A nanobody against a toxin from Aquimarina mytili

Our starting design is a nanobody of 123 residues that sets all three CDR loops against a largely helical face of a toxin from Aquimarina mytili. The target sequence may represent just one domain of that protein.

Target: MVGSYKLTDNAREDIDDLFEDGKYKFGHIQAIDYLIGLDELLETLAQSPTIGRYRNEIKQGLLSYPYQAHIVFYRIRDNQVVILRILYGGMDLPRRMK

Starting nanobody: QVQLQESGGGLVQAGGSLRLSCAASGRTSSALGMGWFRQAPGKEREFVTAINYTGSRINYADSVKGRFTISRDNAKNTAYLQMNSLKPEDTAVYYCAGRRLGTSRSSDDYDYWGQGTQVTVSS

The two are predicted to dock like this:
């Protein structure tokens, strides 16, 4: 069964942070465009959840998929995609996900 | 942070029309998917419709398809619900809801809620 994606509280905060950072660095138009592309990717993950890379070395059942400067971390639960984090690629990603 | 304010509710005869508005304000309020839910006395809150930020994805509950239309004006940071061909069973408190980016049929997936506006459809 395919539906829209869910966001955890942490993922919502990650989106707010990347939006504010994008506005500061690149301006409002570019920040909005980034979010539009992110939403389209998240919907694609909801429709085709197994296109991500399995990251069981970090946590059992974890998947990741790159989006521009960020990496989307998610899991599949009850045939639904749950977005866990959206982290900047320069971070200590394994530690942030534990 | 994000605040949602509904307006436009009221009393209307069956077959009539109403237009609800939901104005969003606060930081990051322009990047919201917006939804409408309703709750009649003695019933659970139910999904009515939702629209993502760009308007490219719109969902309707089967009970309102063809009669209700959701739209948005991003310059005003406002979503609208045009309700036509109203029936007494549409009587409820209508709540505007917001979430990051996309849509959902589940009220649990929305983070921001208005206080609700009463719609009463008399026969």
């Amino acid at each position: 069964m395919v539906g829209s994606y869910k966001l955890t509280d942490n993922a919502r905060e990650d989106i707010d942070d990347l939006f504010e950072d994008g506005k500061y660095k690149f301006g409002h138009i570019q920040a909005i465009d980034y979010l539009i592309g992110l939403d389209e990717l998240l919907e694609t993950l909801a429709q085709s959840p197994t296109i991500g890379r399995y990251r069981n070395e970090i946590k059992q059942g974890l998947l990741s998929y790159p989006y521009q400067a960020h990496i989307v971390f998610y899991r599949i639960r009850d045939n639904q995609v749950v977005i866990l984090r959206i982290l900047y690629g320069g971070m200590d990603l394994p530690r942030r996900m534990k | 942070q994000v605040q949602l304010q509904e307006s436009g509710g009221g009393l209307v005869q069956a077959g009539g029309s109403l237009r609800l508005s939901c104005a969003a304000s606060g930081r990051t309020s322009s990047a919201l998917g917006m939804g409408w839910f309703r709750q009649a006395p003695g019933k659970e809150r139910e999904f009515v419709t939702a629209i993502n930020y760009t308007g490219s994805r719109i969902n309707y509950a089967d009970s309102v398809k063809g009669r209700f239309t959701i739209s948005r004006d991003n310059a005003k940071n406002t979503a609208y619900l045009q309700m036509n061909s109203l029936k007494p069973e549409d009587t409820a408190v209508y709540y505007c809801a917001g979430r990051r980016l996309g849509t959902s049929r589940s009220s649990d997936d929305y983070d921001y809620w208005g206080q609700g506006t009463q719609v009463t459809v008399s026969s």

All structures and binding outcomes here are computed estimates, and none has been measured. Numbering runs sequentially along each chain, without an antibody scheme.

The target offers a hydrophobic patch, including Ile15, Phe19, Ile32, Leu35, Ile36 and Leu38, bordered by charged residues. From the binder's CDR3, Leu101 rests on this patch, while Arg100 and Asp111 form salt bridges with target Asp16 and Arg12, respectively. CDR1 lies against target Phe19 and Glu20. CDR2 covers target Ile32 and Ile36, and its Arg57 pairs with target Asp39 and Glu43. Each variant is made from the best design so far, which we call the parent.

Does Y53E, in CDR2, make the association less stable? Yes, it is predicted to be less stable. Binder Tyr53 lies against target Ile32, whereas the glutamate variant cannot be placed with confidence. A charged group is probably a poor substitute for a ring on this hydrophobic surface.

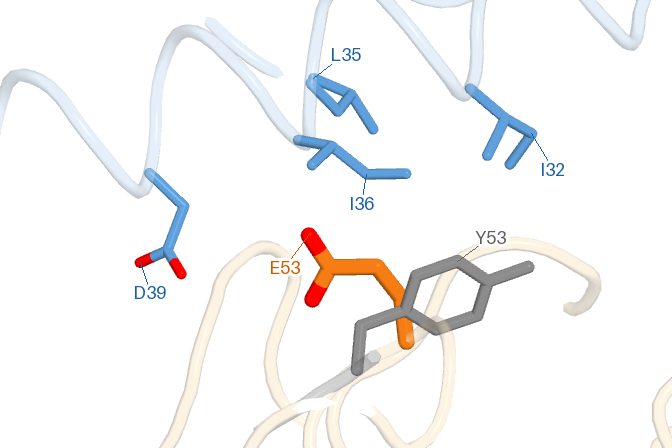
Y53E, with the old side chain in gray, the new one in orange, and target Ile32, Leu35, Ile36 and Asp39 in blue. Dashes in these pictures mark polar contacts in a single prediction; the text counts only contacts that most of the models share.

Would you expect T28N, in CDR1, to keep, gain or lose binding? It is predicted to keep it. Binder Thr28 leans on target Phe19 and Glu20, while asparagine hydrogen-bonds to Glu20 and Lys23. Elsewhere, binder Tyr53 gains contact with target Ile36, and binder Arg99 loses its hydrogen bond to the target backbone. The exchanges seem to cancel, and the parent stays.

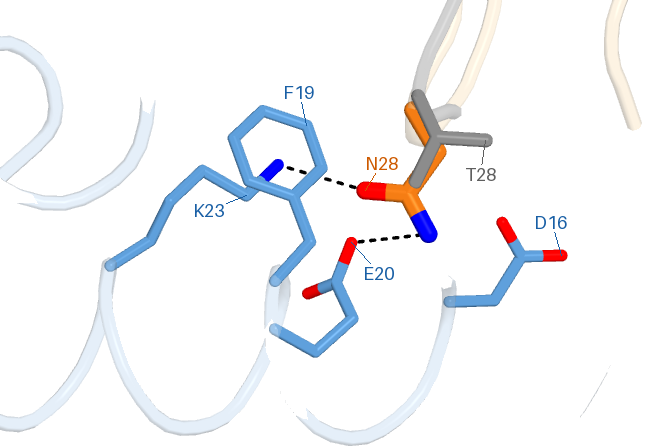
T28N beside target Asp16, Phe19, Glu20 and Lys23.

Is binding preserved with A31V, also in CDR1? It is preserved and improved in the prediction, so this becomes the parent. Binder Ala31 only grazes target Leu35, and valine has no steady contact of its own. The pose shifts, however, bringing binder Ser29, Leu32 and Tyr53 onto target Phe19, Leu35 and Ile36, respectively, at the cost of packing against Glu20 and Arg12. The benefit may come indirectly, from better coverage of the hydrophobic patch.

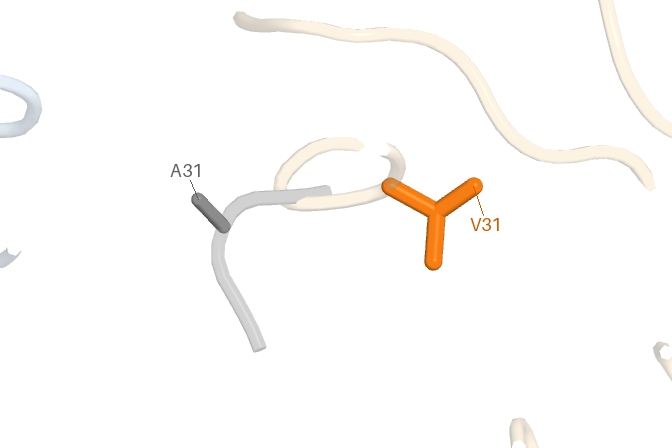
A31V, with the old binder laid onto the new pose and no target residue close enough to draw.

After D109P, in CDR3, does the binder attach better than before? No, it is predicted to attach far less well. In this parent, Asp109 forms a salt bridge with target Lys6, and with proline no reliable pose emerges. Proline both removes the charge and constrains the backbone, and either could matter.

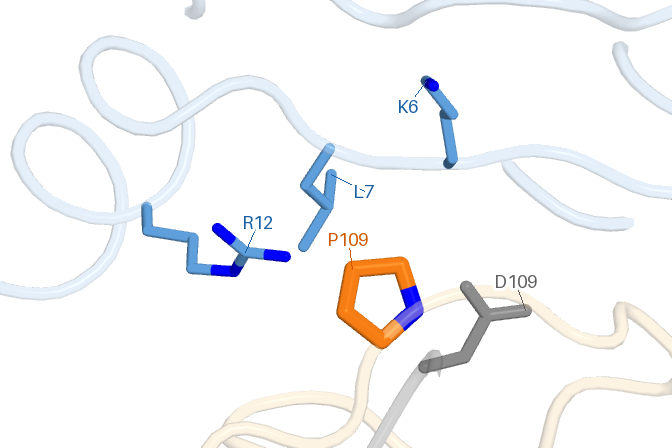
D109P with target Lys6, Leu7 and Arg12.

Does L101F, in CDR3, destabilize the complex? Yes, computed stability falls. Binder Leu101 sits against target Leu35, Leu38 and Asp39. Phenylalanine reaches Ile15 and Leu42 but gives up Leu35, and binder Arg99 ends up near the like charge of target Arg12. The ring is suitably hydrophobic, but its shape may fit less comfortably.

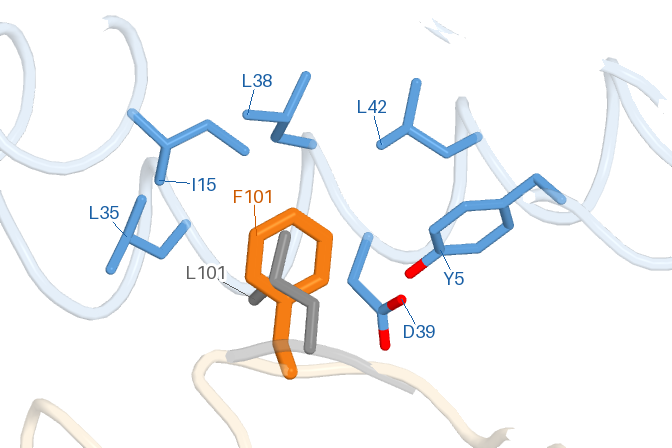
L101F among target Ile15, Leu35, Leu38, Asp39 and Leu42.

Should L101N keep, gain or lose binding? It is expected to lose a great deal. Leucine's packing against target Leu35, Leu38 and Asp39 gives way to an uncertain placement of the binder. Burying an amide among those leucines would probably cost hydrogen bonds to water with little in return.

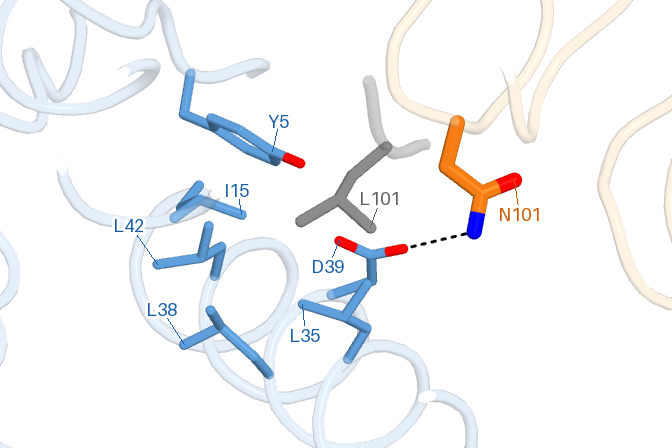
L101N among target Tyr5, Ile15, Leu35, Leu38 and Asp39.

Is binding preserved in the D109S variant? No, predicted binding is reduced. The binder's salt bridge to target Lys6 disappears, and serine merely brushes target Arg12. Since serine lacks proline's backbone constraint, this suggests that the negative charge itself is useful.

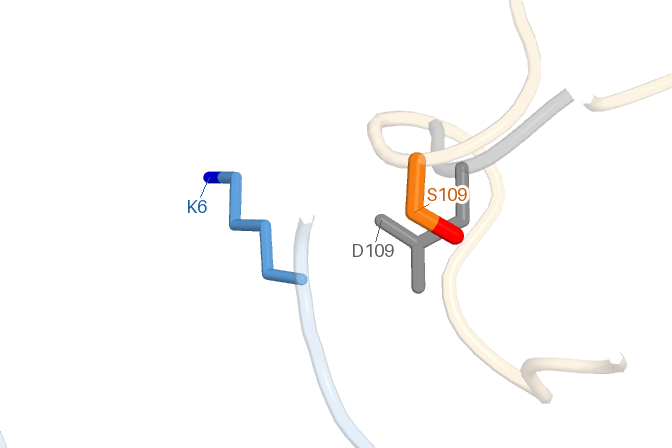
D109S beside target Lys6.

Can you say whether R100F, in CDR3, helps the binder attach? It does not, and modelled attachment is much poorer. Binder Arg100 lies along target Ile15 and pairs with Asp16, while the phenylalanine variant finds no convincing pose. A rigid, nonpolar ring may be ill suited to this boundary between hydrophobic and charged surface.

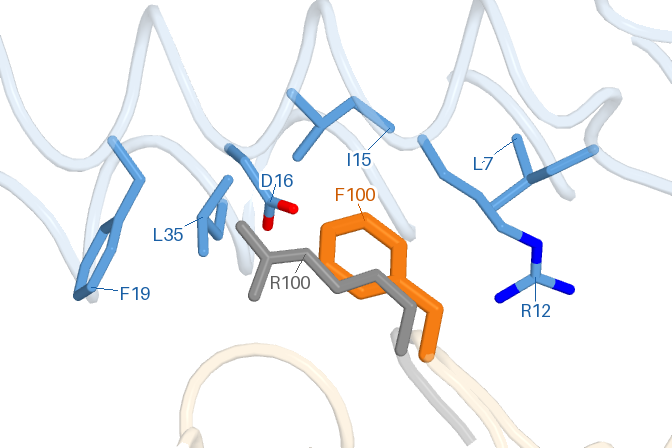
R100F with target Arg12, Ile15, Asp16 and Phe19.

Does R100N make the association less stable? No, predicted stability is about the same, and the parent keeps its arginine. Asparagine gives up target Ile15 and the salt bridge to Asp16, resting on Arg12 instead. Binder Ser30 now hydrogen-bonds to that aspartate, and binder Asp111 also settles against target Arg12. The salt bridge thus appears replaceable when other contacts compensate.

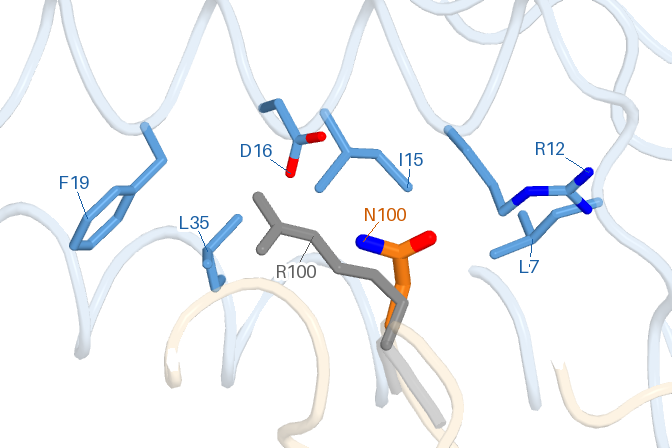
R100N with target Arg12, Ile15, Asp16 and Phe19.

What do you expect of L101S: binding kept, gained or lost? The prediction is a heavy loss. Serine is small and polar, with little to replace leucine's contact with target Leu35 and Leu38, and the binder can no longer be positioned reliably. As with asparagine, the likely lesson is that this position needs hydrophobic bulk.

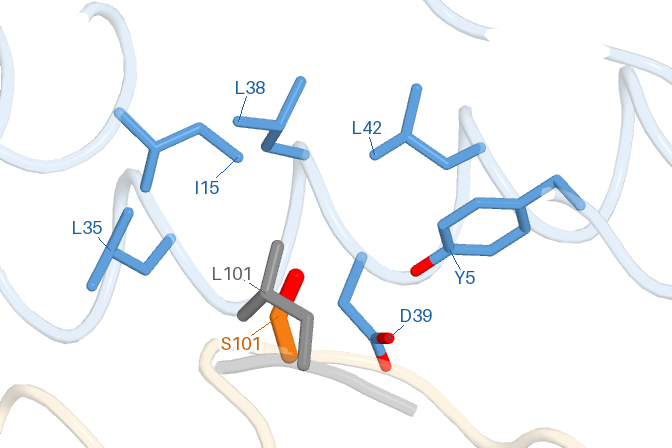
L101S among target Ile15, Leu35, Leu38, Asp39 and Leu42.

Does binding survive S30G, in CDR1? It survives and is predicted to improve, so the mutation joins A31V in the parent. Binder Ser30 has no stable contact, whereas glycine lightly touches target Phe19, Ile32 and Leu35. Binder Leu32 gains target Ile36, and binder Arg57 gains target Ser4. Against that, binder Ser29 leaves target Phe19, binder Asp109 loses target Lys6, and binder Arg99 approaches the positive target Arg12. Removing the side chain may let the loop settle closer to the patch.

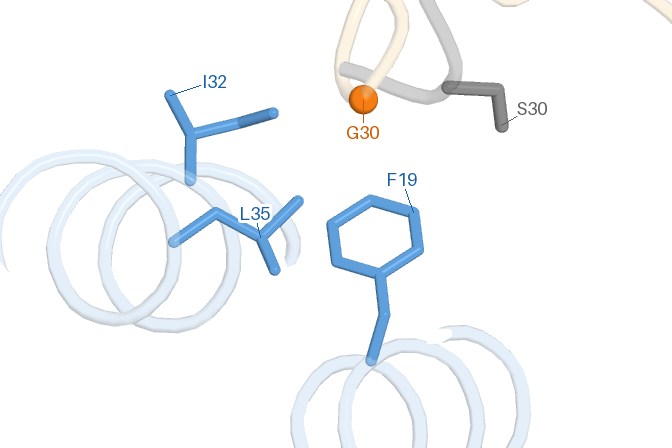
S30G near target Phe19, Ile32 and Leu35, with the old binder laid onto the new pose.

With D109W, does the binder attach any better? No, it is expected to attach far less well. In the current parent, Asp109 holds target Arg12 through a salt bridge and a backbone hydrogen bond. Tryptophan makes no lasting contact, and binder Arg57 slips off target Ser4. Once again, the acid seems to supply something its replacement cannot.

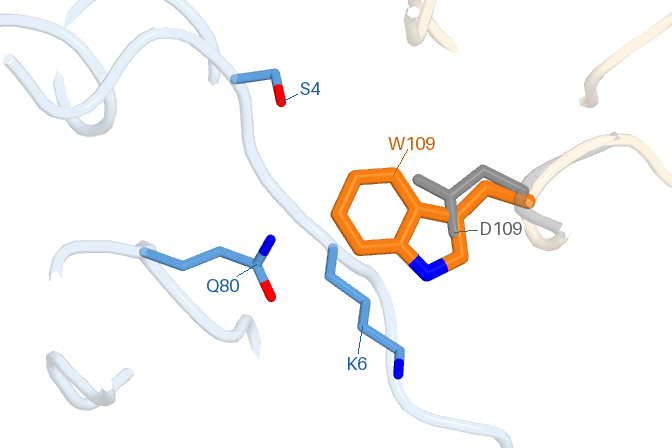
D109W with target Ser4, Lys6 and Gln80, the old binder overlaid on the new pose.

Does N52D, in CDR2, weaken the association? Yes, computed stability drops sharply. Binder Asn52 sits just within reach of target Asp39 and Glu43, and aspartate puts a negative charge beside Asp39. Binder Arg57 also loses its hold on target Gly3 and Ser4. Because the side chain hardly changes size, repulsion is the likeliest explanation.

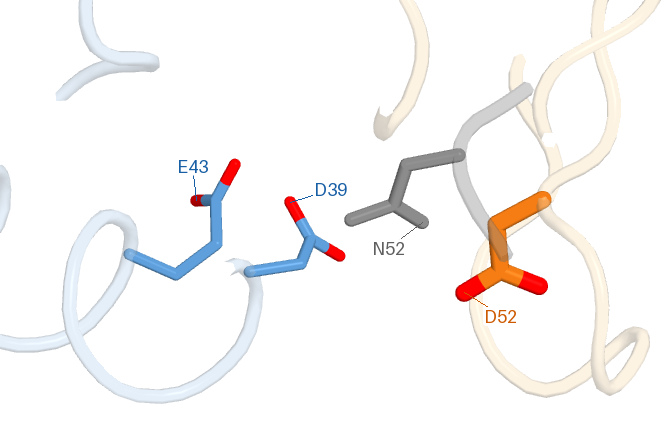
N52D beside target Asp39 and Glu43.

Is S56A, in the same loop, likely to keep, gain or lose binding? A large loss is predicted. Binder Ser56 only skims target Glu43, and alanine has no steady partner. The pose moves, so binder Leu32, Arg57 and Arg100 lose packing contacts while Ser29, Tyr53 and Thr54 gain some. The hydroxyl may support the loop's shape, but its direct contact does not explain so large an effect.

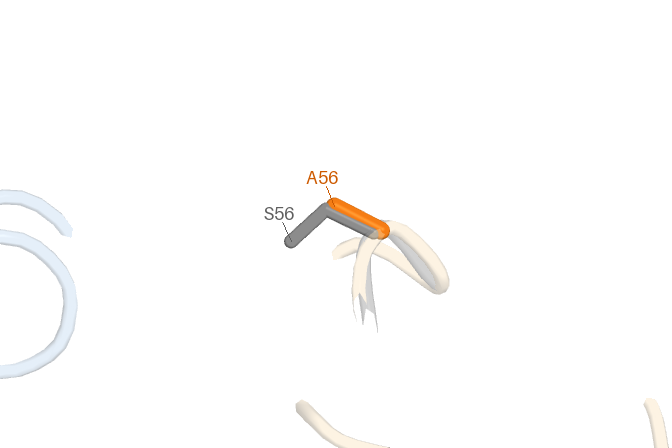
S56A, with the old binder laid onto the new pose and no target residue near enough to show.

Is binding preserved with Y110H, in CDR3? No, it is reduced in the model. Binder Tyr110 makes glancing contact with target Arg12, which histidine does not maintain. The binder shifts, its Leu32 leaving target Ile36 and its Arg100 leaving target Phe19, although its Ser29 and Tyr53 find new contacts. Perhaps the tyrosine helps hold CDR3 in position.

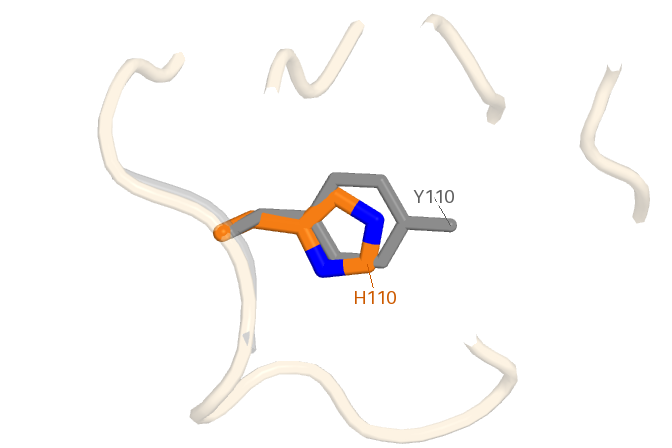
Y110H, with the old binder overlaid on the new pose and no target residue within drawing range.

Could you say whether the binder attaches better after L101I? Yes, it is predicted to attach better, and we carry this mutation forward. In the present parent, Leu101 contacts target Ile15, Leu38 and Asp39. Isoleucine retains these and adds Leu35. It has the same size as leucine but branches nearer the backbone, which apparently suits this hydrophobic surface.

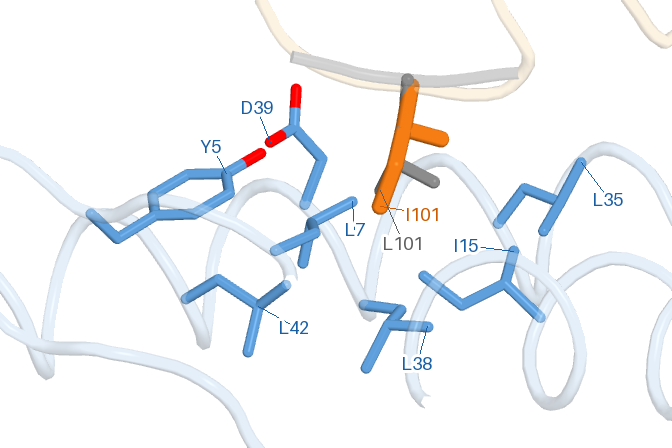
L101I among target Ile15, Leu35, Leu38, Asp39 and Leu42.

Does L32N, in CDR1, make the complex less stable? Yes, much less stable by prediction. Binder Leu32 spans target Leu35 and Ile36, while asparagine keeps only Leu35. Binder Ile101 also loses target Leu35, and binder Arg57 loses target Gly3 and Ser4. New hydrogen bonds form elsewhere, to target His28, Asp39 and Arg12, but they seem unable to repay the lost packing.

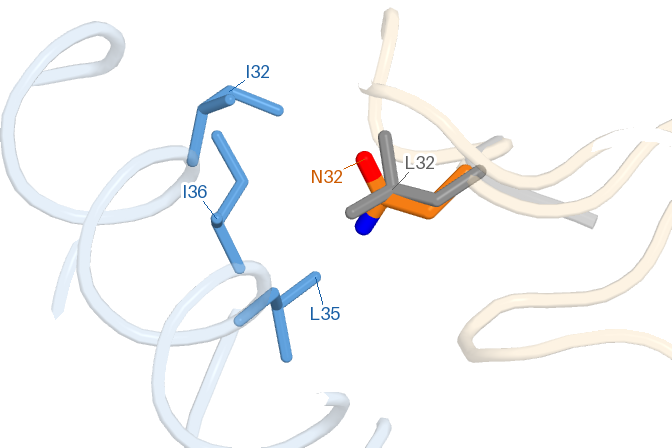
L32N against target Ile32, Leu35 and Ile36.

Will Y53M keep, gain or lose binding? It is expected to lose binding. Binder Tyr53 now rests on target Ile36, and so does methionine, so the contacts alone do not explain the difference. A flat, rigid ring may serve better than a flexible chain.

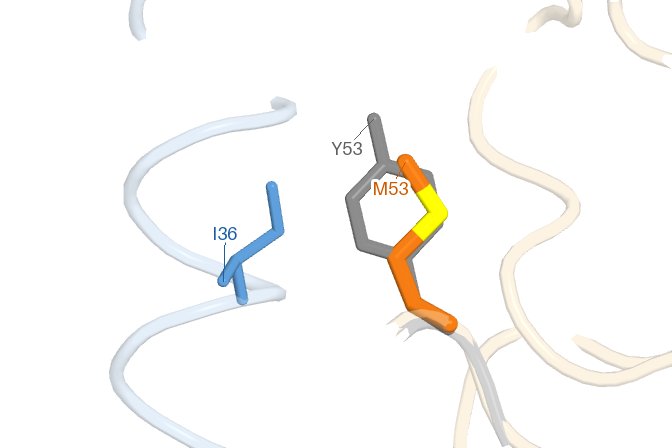
Y53M beside target Ile36.

Is binding preserved after S29I, in CDR1? No, predicted binding is greatly reduced. Neither side chain touches the target steadily. Binder Asp109 regains its bridge to target Lys6, but binder Ile101 loses target Leu35 and binder Arg57 loses target Ser4. The harm is presumably indirect, and its cause remains unclear.

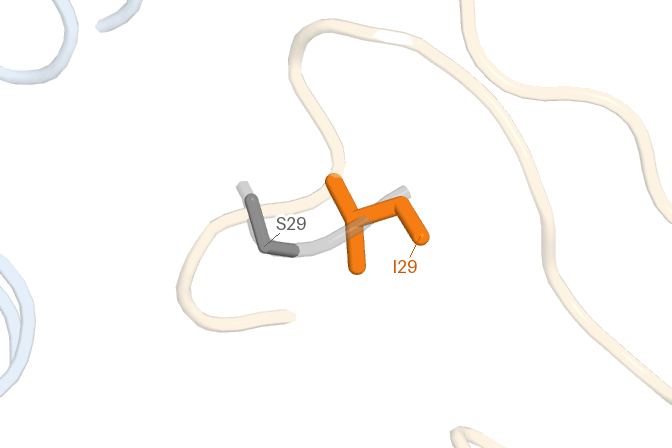
S29I, with the old binder laid onto the new pose and no target residue close enough to appear.

The best design overall carries A31V, S30G and L101I. It is predicted to bind far better than the starting nanobody, and its interface is modelled with confidence.

Final nanobody: QVQLQESGGGLVQAGGSLRLSCAASGRTSGVLGMGWFRQAPGKEREFVTAINYTGSRINYADSVKGRFTISRDNAKNTAYLQMNSLKPEDTAVYYCAGRRIGTSRSSDDYDYWGQGTQVTVSS

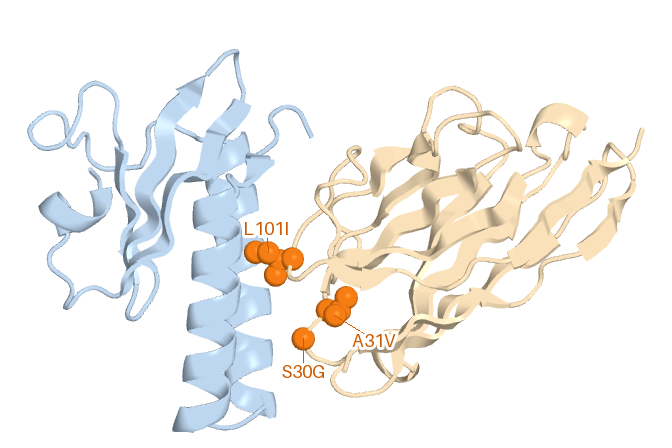
The whole final complex, with the target in pale blue, the binder in pale orange, and side chains that differ from the start as orange spheres.

What, then, does this target want from a binder? The predictions favor well-fitted hydrophobic side chains at the center: binder Ile101 against target Ile15, Leu35 and Leu38, binder Leu32 across target Leu35 and Ile36, and the ring of binder Tyr53 on target Ile36. Binder Gly30 and Val31 appear to help seat these residues while making little contact themselves.

Around the rim, the predictions favor complementary charge, with binder Asp109 and Asp111 at target Arg12, and binder Arg57 at target Glu43. Binder Arg100 pairs with target Asp16, although asparagine does about as well there in an earlier parent.

On the binder, the predictions argue against polar residues at 32 and 101, phenylalanine at 100 or 101, acids at 52 or 53, and removal of the acid at 109. They also favor keeping Ser29, Ser56 and Tyr110, where the replacements tried lower predicted binding even though these residues touch the target little or not at all.